# Editing a minibinder against ribonuclease VapC

Target, ribonuclease VapC from Planctomycetia: MFVLVDSGFLLRLLETSDPHHSTIRAAVRALRGRADNLVVAPQNLAEFWNVCTRPAAARGGLGLSIADAERRLRAIERLFRVIPDNPAAYPIWRRILISQAVRGVQVHDARLVALMQASGISHILTLNTIDFARYPGVVPIAPTSLVNPSPPPAPPAAP

Starting binder, 94 residues: SEKEFKELRQVIYDEILWKADFLMGLIRKALASGGGHVEELEKLLRETEKLFRKFVRDLKKAKTVEEAERVARKYRRLFRKLQRRIERVIRRMQ

Structure prediction before any mutation:
Amino acid sequence: MFVLVDSGFLLRLLETSDPHHSTIRAAVRALRGRADNLVVAPQNLAEFWNVCTRPAAARGGLGLSIADAERRLRAIERLFRVIPDNPAAYPIWRRILISQAVRGVQVHDARLVALMQASGISHILTLNTIDFARYPGVVPIAPTSLVNPSPPPAPPAAP
Amino acid sequence: SEKEFKELRQVIYDEILWKADFLMGLIRKALASGGGHVEELEKLLRETEKLFRKFVRDLKKAKTVEEAERVARKYRRLFRKLQRRIERVIRRMQ
């Protein structure tokens, strides 16, 4: 199975001091131990680069030099396969904007969902599962669901 | 720098660790399928674990960025060969 890795996950994966770091590493190991393929989109890497290079005073920017950001990008490319852009994604995105009443900055998550659909990928590993749950055919996976499974009762219904 | 070296070593460790996890996951799924080849698959599982342990020993000896990258290239190649052997067994089960 292919699982897309969201940019927020990538940012935290490389920060050993992040309070979620051990859970995030354990989630990757759980998926890899199930023989799942972990992939990233160009859009995920664009947002990763944006946050890496944004000044530290600006909305959680890391303030990294270009050289440091490039070393982190190389690390991501070493760890995950980058999927290509797909020309079929634009008409899908356009349809999602209308059918799901997508507004403002939500257009970016909708664009990622469109590429997922064009690429035949339904699962996304993300810290923001609720942001993706609104999109039909998307299965968001929280890191905690892989390493801290709920005790009985039954698993949650698919959205 | 020393910080850059330690960061690279950690990334190389994770790369190969997660490759090894993936290969063991493939083998365990094949074993669970009930399609036979159990001895061959169990041997491949042990070989994967052994190759990872050898990787860790070699990575610990690396003292420079260049040495760590050489270890990474060696084991990337060895794990790719091992993956092809695993995939050949799995194809015979189908």

The site is rich in arginine, with target R25, R29, R32, R71 and R78 accompanying nonpolar target L13, V28, A75 and L79. The binder meets it mainly through helix 1, where edits sit unless noted. Residues not labelled as the target's belong to the binder.

All structures and binding effects here are computed, not measured. Each trial edits the incumbent, the best design so far.

## Around target R25, R29 and R78

Trial 1 makes L to R at position 17 and E to A at position 69. From what the model says, binding likely drops sharply. L17 rests against target R29, and E69 in helix 3 pairs with target R78. The variant has no reliable placement, plausibly because it brings more positive charge to a cationic surface.

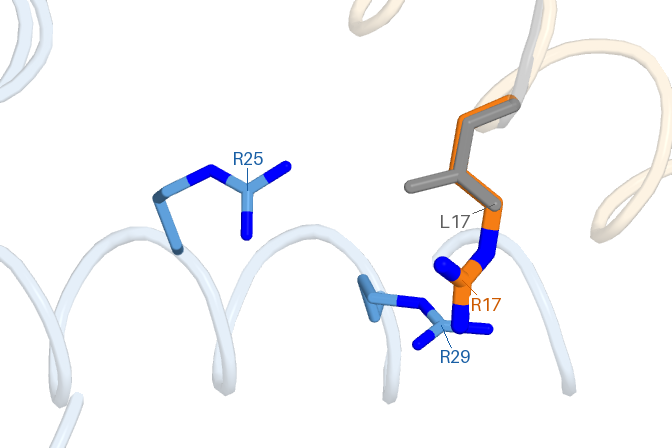
L to R at position 17, overlaid on the earlier pose near target R25 and R29, with the old side chain gray, the new one orange and target residues blue. Here and below, any dashes link polar atoms that lie close in one sampled model; the text counts only contacts that most of the models share.

Trial 2, E to M at position 15 and L to Y at position 17, is flagged for much lower predicted affinity. Methionine cannot replace E15's salt bridge to target R78, and tyrosine may crowd target R29. Without a trustworthy pose, either remains a suspect.

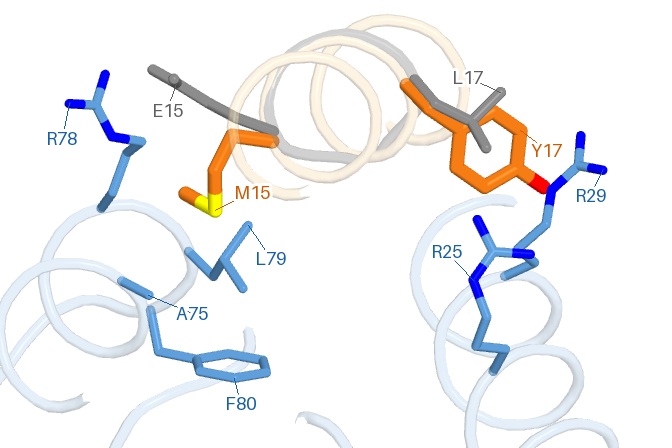
E to M at position 15 and L to Y at position 17, overlaid near target R29 and R78.

Trial 3 combines D to N at position 14, E to A at position 15, L to V at position 17 and K to Q at position 29. Computed binding is far weaker. The acids pairing with target R25 and R78 both disappear, but four edits and uncertain docking prevent assigning blame.

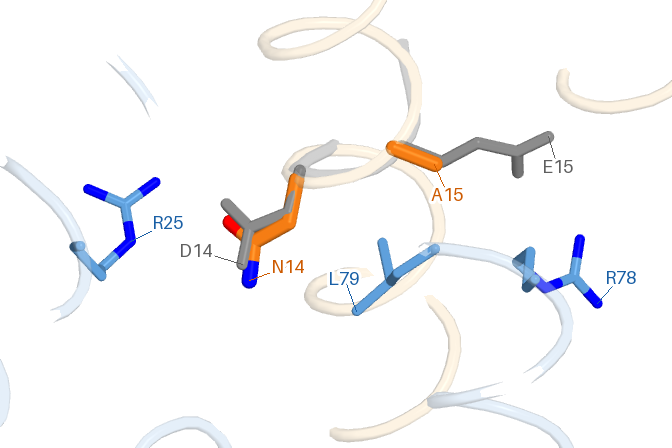
D to N at position 14 and E to A at position 15, overlaid near target R25 and R78.

Trial 4 makes Y to F at position 13, K to R at position 19, D to S at position 21 and R to F at position 76. Predicted binding goes far down, with no settled pose. Losing D21's salt bridge to target R29 may outweigh relieving repulsion between helix 3's R76 and target R78.

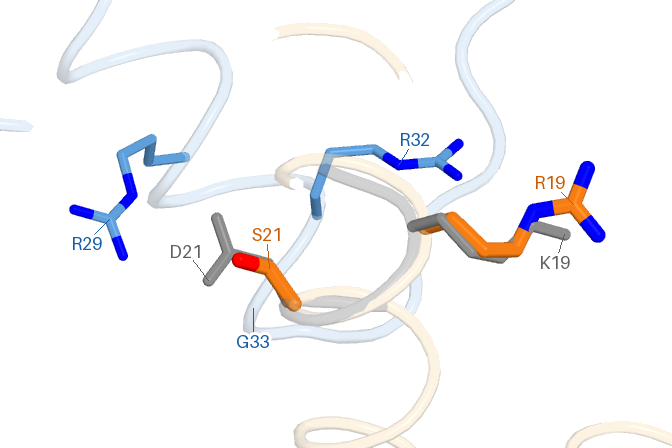
D to S at position 21 and K to R at position 19, overlaid near target R29 and R32.

## Along helix 1, from target R71 to A35

Trial 5 changes E to I at position 4, L to F at position 17, D to E at position 21 and F to I at position 22. A large predicted impairment follows. The original residues touch target R71, R29, R32, A35 and D36, and the variant docks too uncertainly to show which contacts matter.

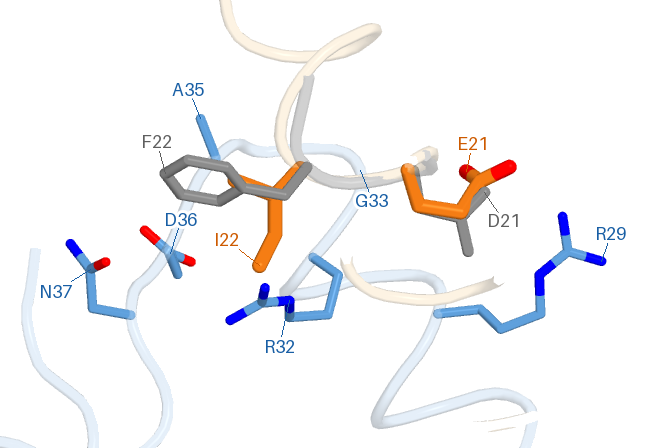
F to I at position 22 and D to E at position 21, overlaid near target R29, R32 and A35.

Trial 6 pairs E to I at position 4 with V to L at position 11. The model suggests greatly diminished binding and offers no dependable pose. E4's salt bridge to target R71 goes, though the trouble could instead be leucine's extra bulk where V11 fits against target A75 and L79.

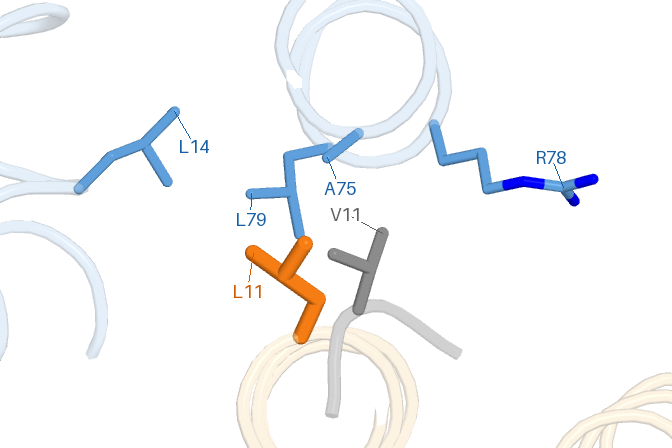
V to L at position 11, beside target A75, R78 and L79.

Trial 7, I to H at position 12 and L to Q at position 26, registers a steep fall in predicted affinity. I12 only grazes target R78, while L26 lies against target A35. Polar replacements might weaken that packing or the helix, but their placement is unresolved.

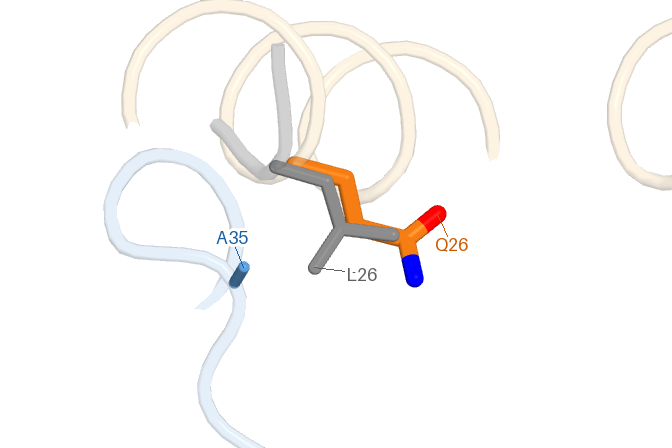
L to Q at position 26, beside target A35.

Trial 8 makes D to N at position 14 and L to Y at position 26. The calculation gives much weaker binding and no convincing pose. Asparagine drops the charge facing target R25, but tyrosine's bulk beside target A35 could just as well be responsible.

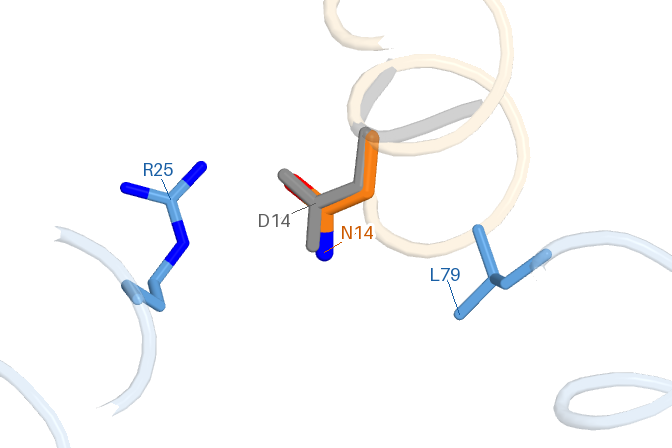
D to N at position 14, overlaid near target R25 and L79.

Trial 9 tries Y to F at position 13 and K to R at position 19 alone. Expected binding falls a long way. Y13 merely brushes target R25 and K19 has no steady partner, so contacts don't explain this. It also means trial 4 cannot be pinned on position 21.

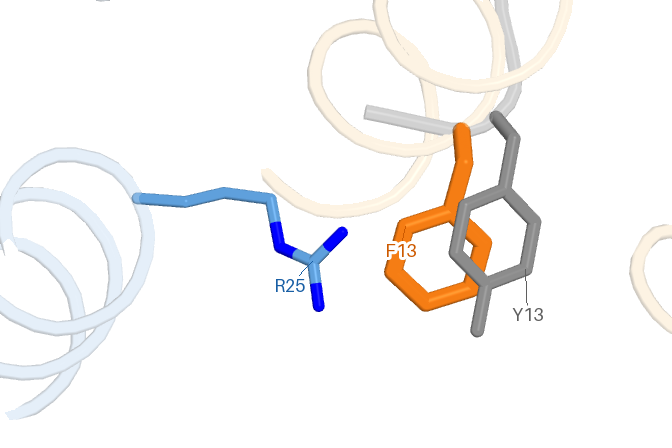
Y to F at position 13, beside target R25.

Trial 10 changes E to K at position 15 and K to M at position 29. The modelled consequence is severe impairment. K29 hardly reaches target R34 and A35, so reversing the charge opposite target R78 seems the likelier cause, although no reliable pose confirms it.

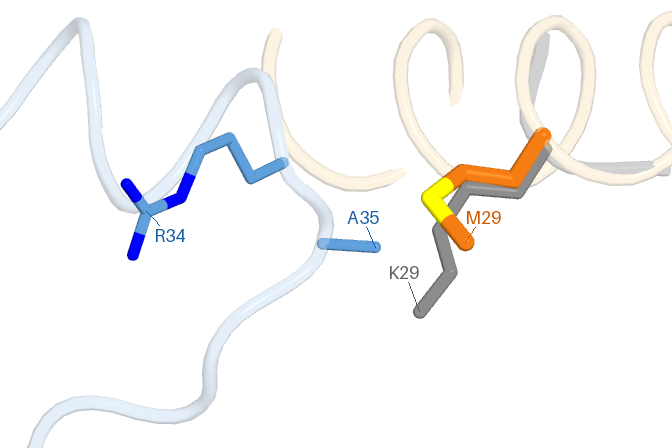
K to M at position 29, overlaid near target R34 and A35.

Trial 11 makes Y to P at position 13 and F to G at position 22. According to the model, binding likely suffers greatly. Glycine removes the ring lying against target A35 and D36, and both replacements tend to destabilize helices, which may explain the uncertain docking.

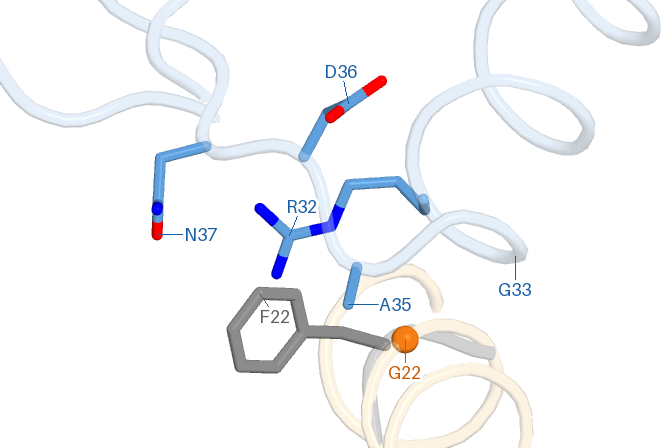
F to G at position 22, overlaid near target R32, A35 and D36.

Trial 12 combines L to W at position 8, I to Q at position 12, E to Y at position 15 and K to L at position 29. Predicted affinity is sharply down, with no clear pose. Of the original residues, only E15 makes substantial contact, again implicating its bridge to target R78.

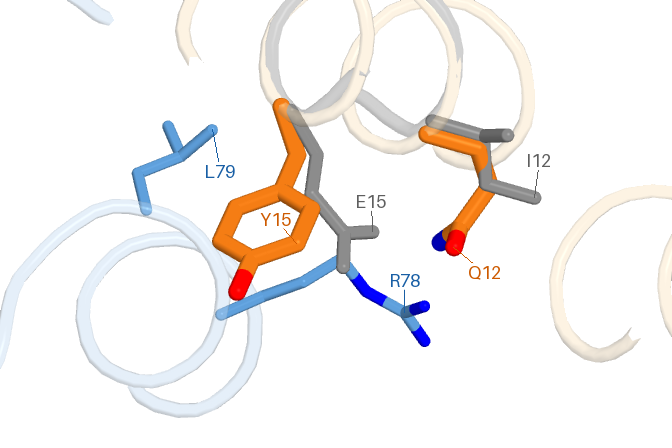
E to Y at position 15 and I to Q at position 12, overlaid near target R78 and L79.

## Target V28, L79 and their surroundings

Trial 13 makes D to L at position 14 and W to F at position 18. Computed binding is tighter, and this becomes the incumbent. L14 packs against target R25 in place of a salt bridge, presumably using arginine's nonpolar stem. W18 touches target L13, V28, R32 and L79; F18 packs against target V28, R29 and L79, with a backbone hydrogen bond to target R32.

Elsewhere, Y13 and F52 reach target P159 and P156 respectively, while V11 leaves target L79. The smaller ring may seat better, but neither edit is tested alone.

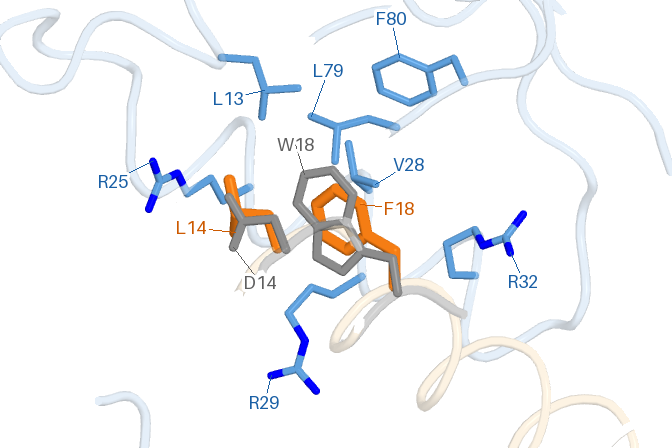
W to F at position 18 and D to L at position 14, among target R25, V28, R29 and L79.

Trial 14 makes F to Y at position 22 and R to E at position 80. Predicted binding stays about level, so the incumbent stands. Y22 keeps target R32 and A35, gaining a backbone-to-backbone hydrogen bond with the former while losing target D36. Position 80, in helix 3, has no steady contact either way.

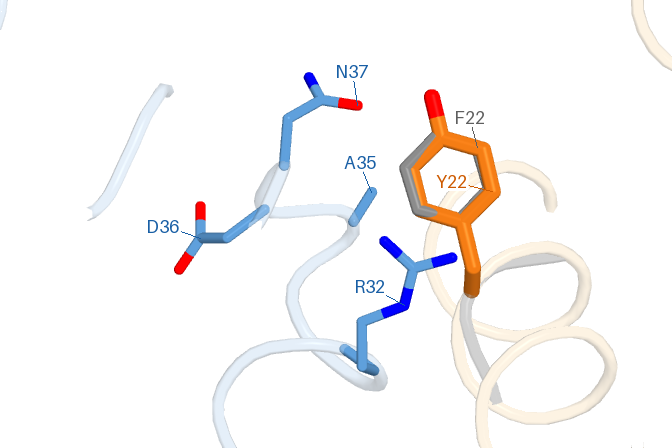
F to Y at position 22, beside target R32, A35 and D36.

Trial 15 changes E to D at position 4, E to K at position 7, D to S at position 21 and E to Q at position 69. A heavy loss of predicted binding follows. These acids bridge to target R71, R29 and R78, so stripping negative charge plausibly explains why no firm pose emerges.

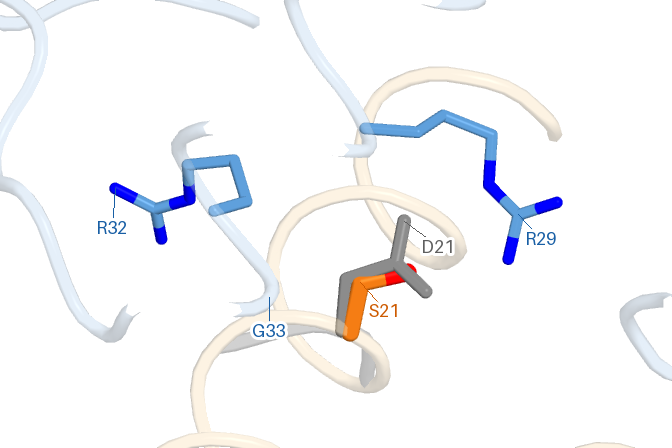
D to S at position 21, overlaid near target R29 and R32.

Trial 16, E to I at position 4 and Q to H at position 10, reads roughly flat for predicted affinity and is not kept. I4 still touches target R71 without the salt bridge or the repulsion from target D68, and position 10 shifts from target R25 to target T16. F18 gains target L13 but loses its hydrogen bond. Tolerance of I4 casts suspicion on position 11 in trial 6, though the background differs.

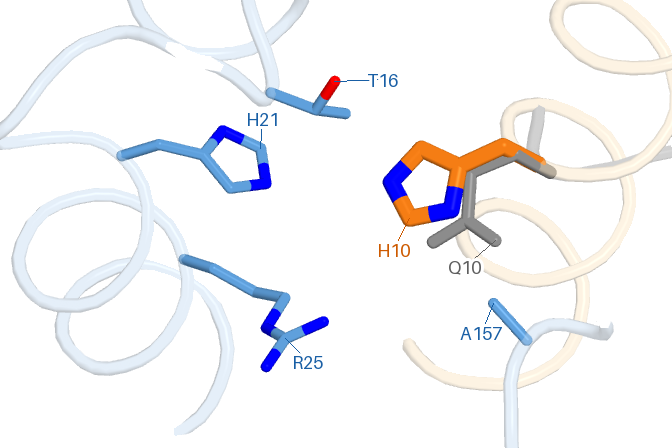
Q to H at position 10, near target T16, H21 and R25.

Trial 17 combines R to Q at position 9, A to S at position 20, F to Y at position 22 and R to K at position 53. The model indicates likely enhanced binding, and all four carry forward. Q9, S20 and helix 2's K53 make no steady contact, while Y22 keeps target R32 and A35. Q10 gains target T16 and F18 gains target L13. Since tyrosine brings no evident gain in trial 14, the benefit may be indirect, perhaps from reduced positive charge.

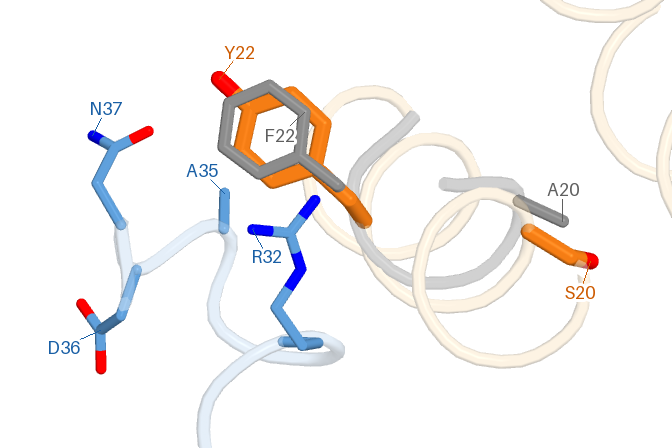
F to Y at position 22 and A to S at position 20, with target R32, A35 and D36.

Trial 18 makes E to S at position 15 and L to S at position 17. Modelled binding goes down steeply, and the incumbent stays. The serines scarcely reach target R78 and R29, apparently too short to replace the salt bridge and packing. Q10, F18 and D21 also lose packing against target T16, L13 and R29, respectively.

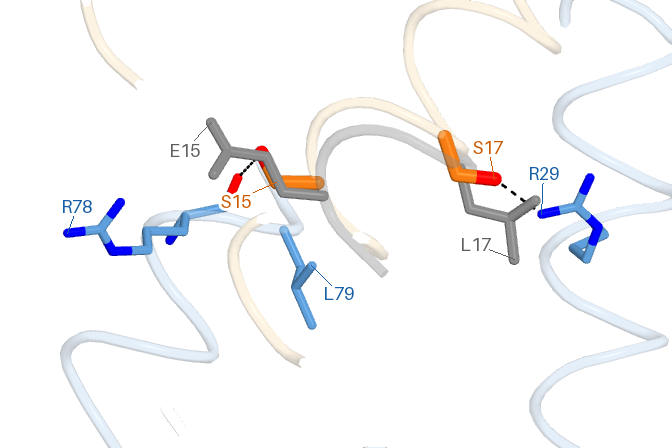
E to S at position 15 and L to S at position 17, near target R29, R78 and L79.

## The whole interface

The best design is trial 17's, which retains trial 13's edits and has a confidently predicted interface: SEKEFKELQQVIYLEILFKSDYLMGLIRKALASGGGHVEELEKLLRETEKLFKKFVRDLKKAKTVEEAERVARKYRRLFRKLQRRIERVIRRMQ

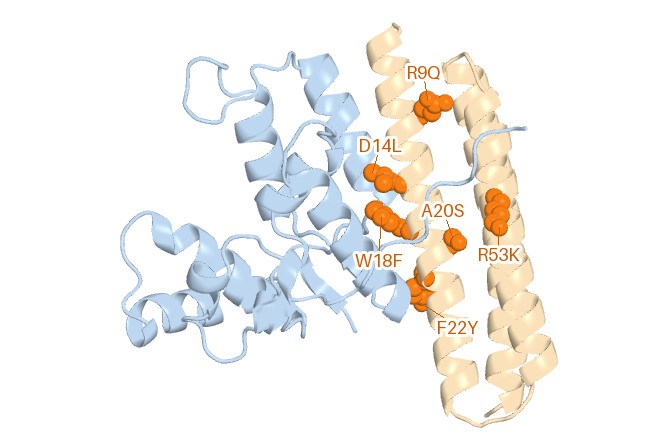
The final complex, with the target pale blue, the binder pale orange and side chains that differ from the start as orange spheres.

The predictions favor a helix with a nonpolar center and acids facing the target's arginines. F18 covers target L13, V28 and L79, L14 and L17 lie against target R25 and R29, and compact V11 meets target A75. Phenylalanine or tyrosine at position 22 joins L26 against target A35. E15 and E69 pair with target R78, and D21 with target R29, whereas the acids at positions 4 and 14 appear dispensable.

The predictions disfavor replacing E15 or L17, removing several acids together, or putting proline and glycine into helix 1. Every trial combines edits, so these preferences for individual positions remain inferences.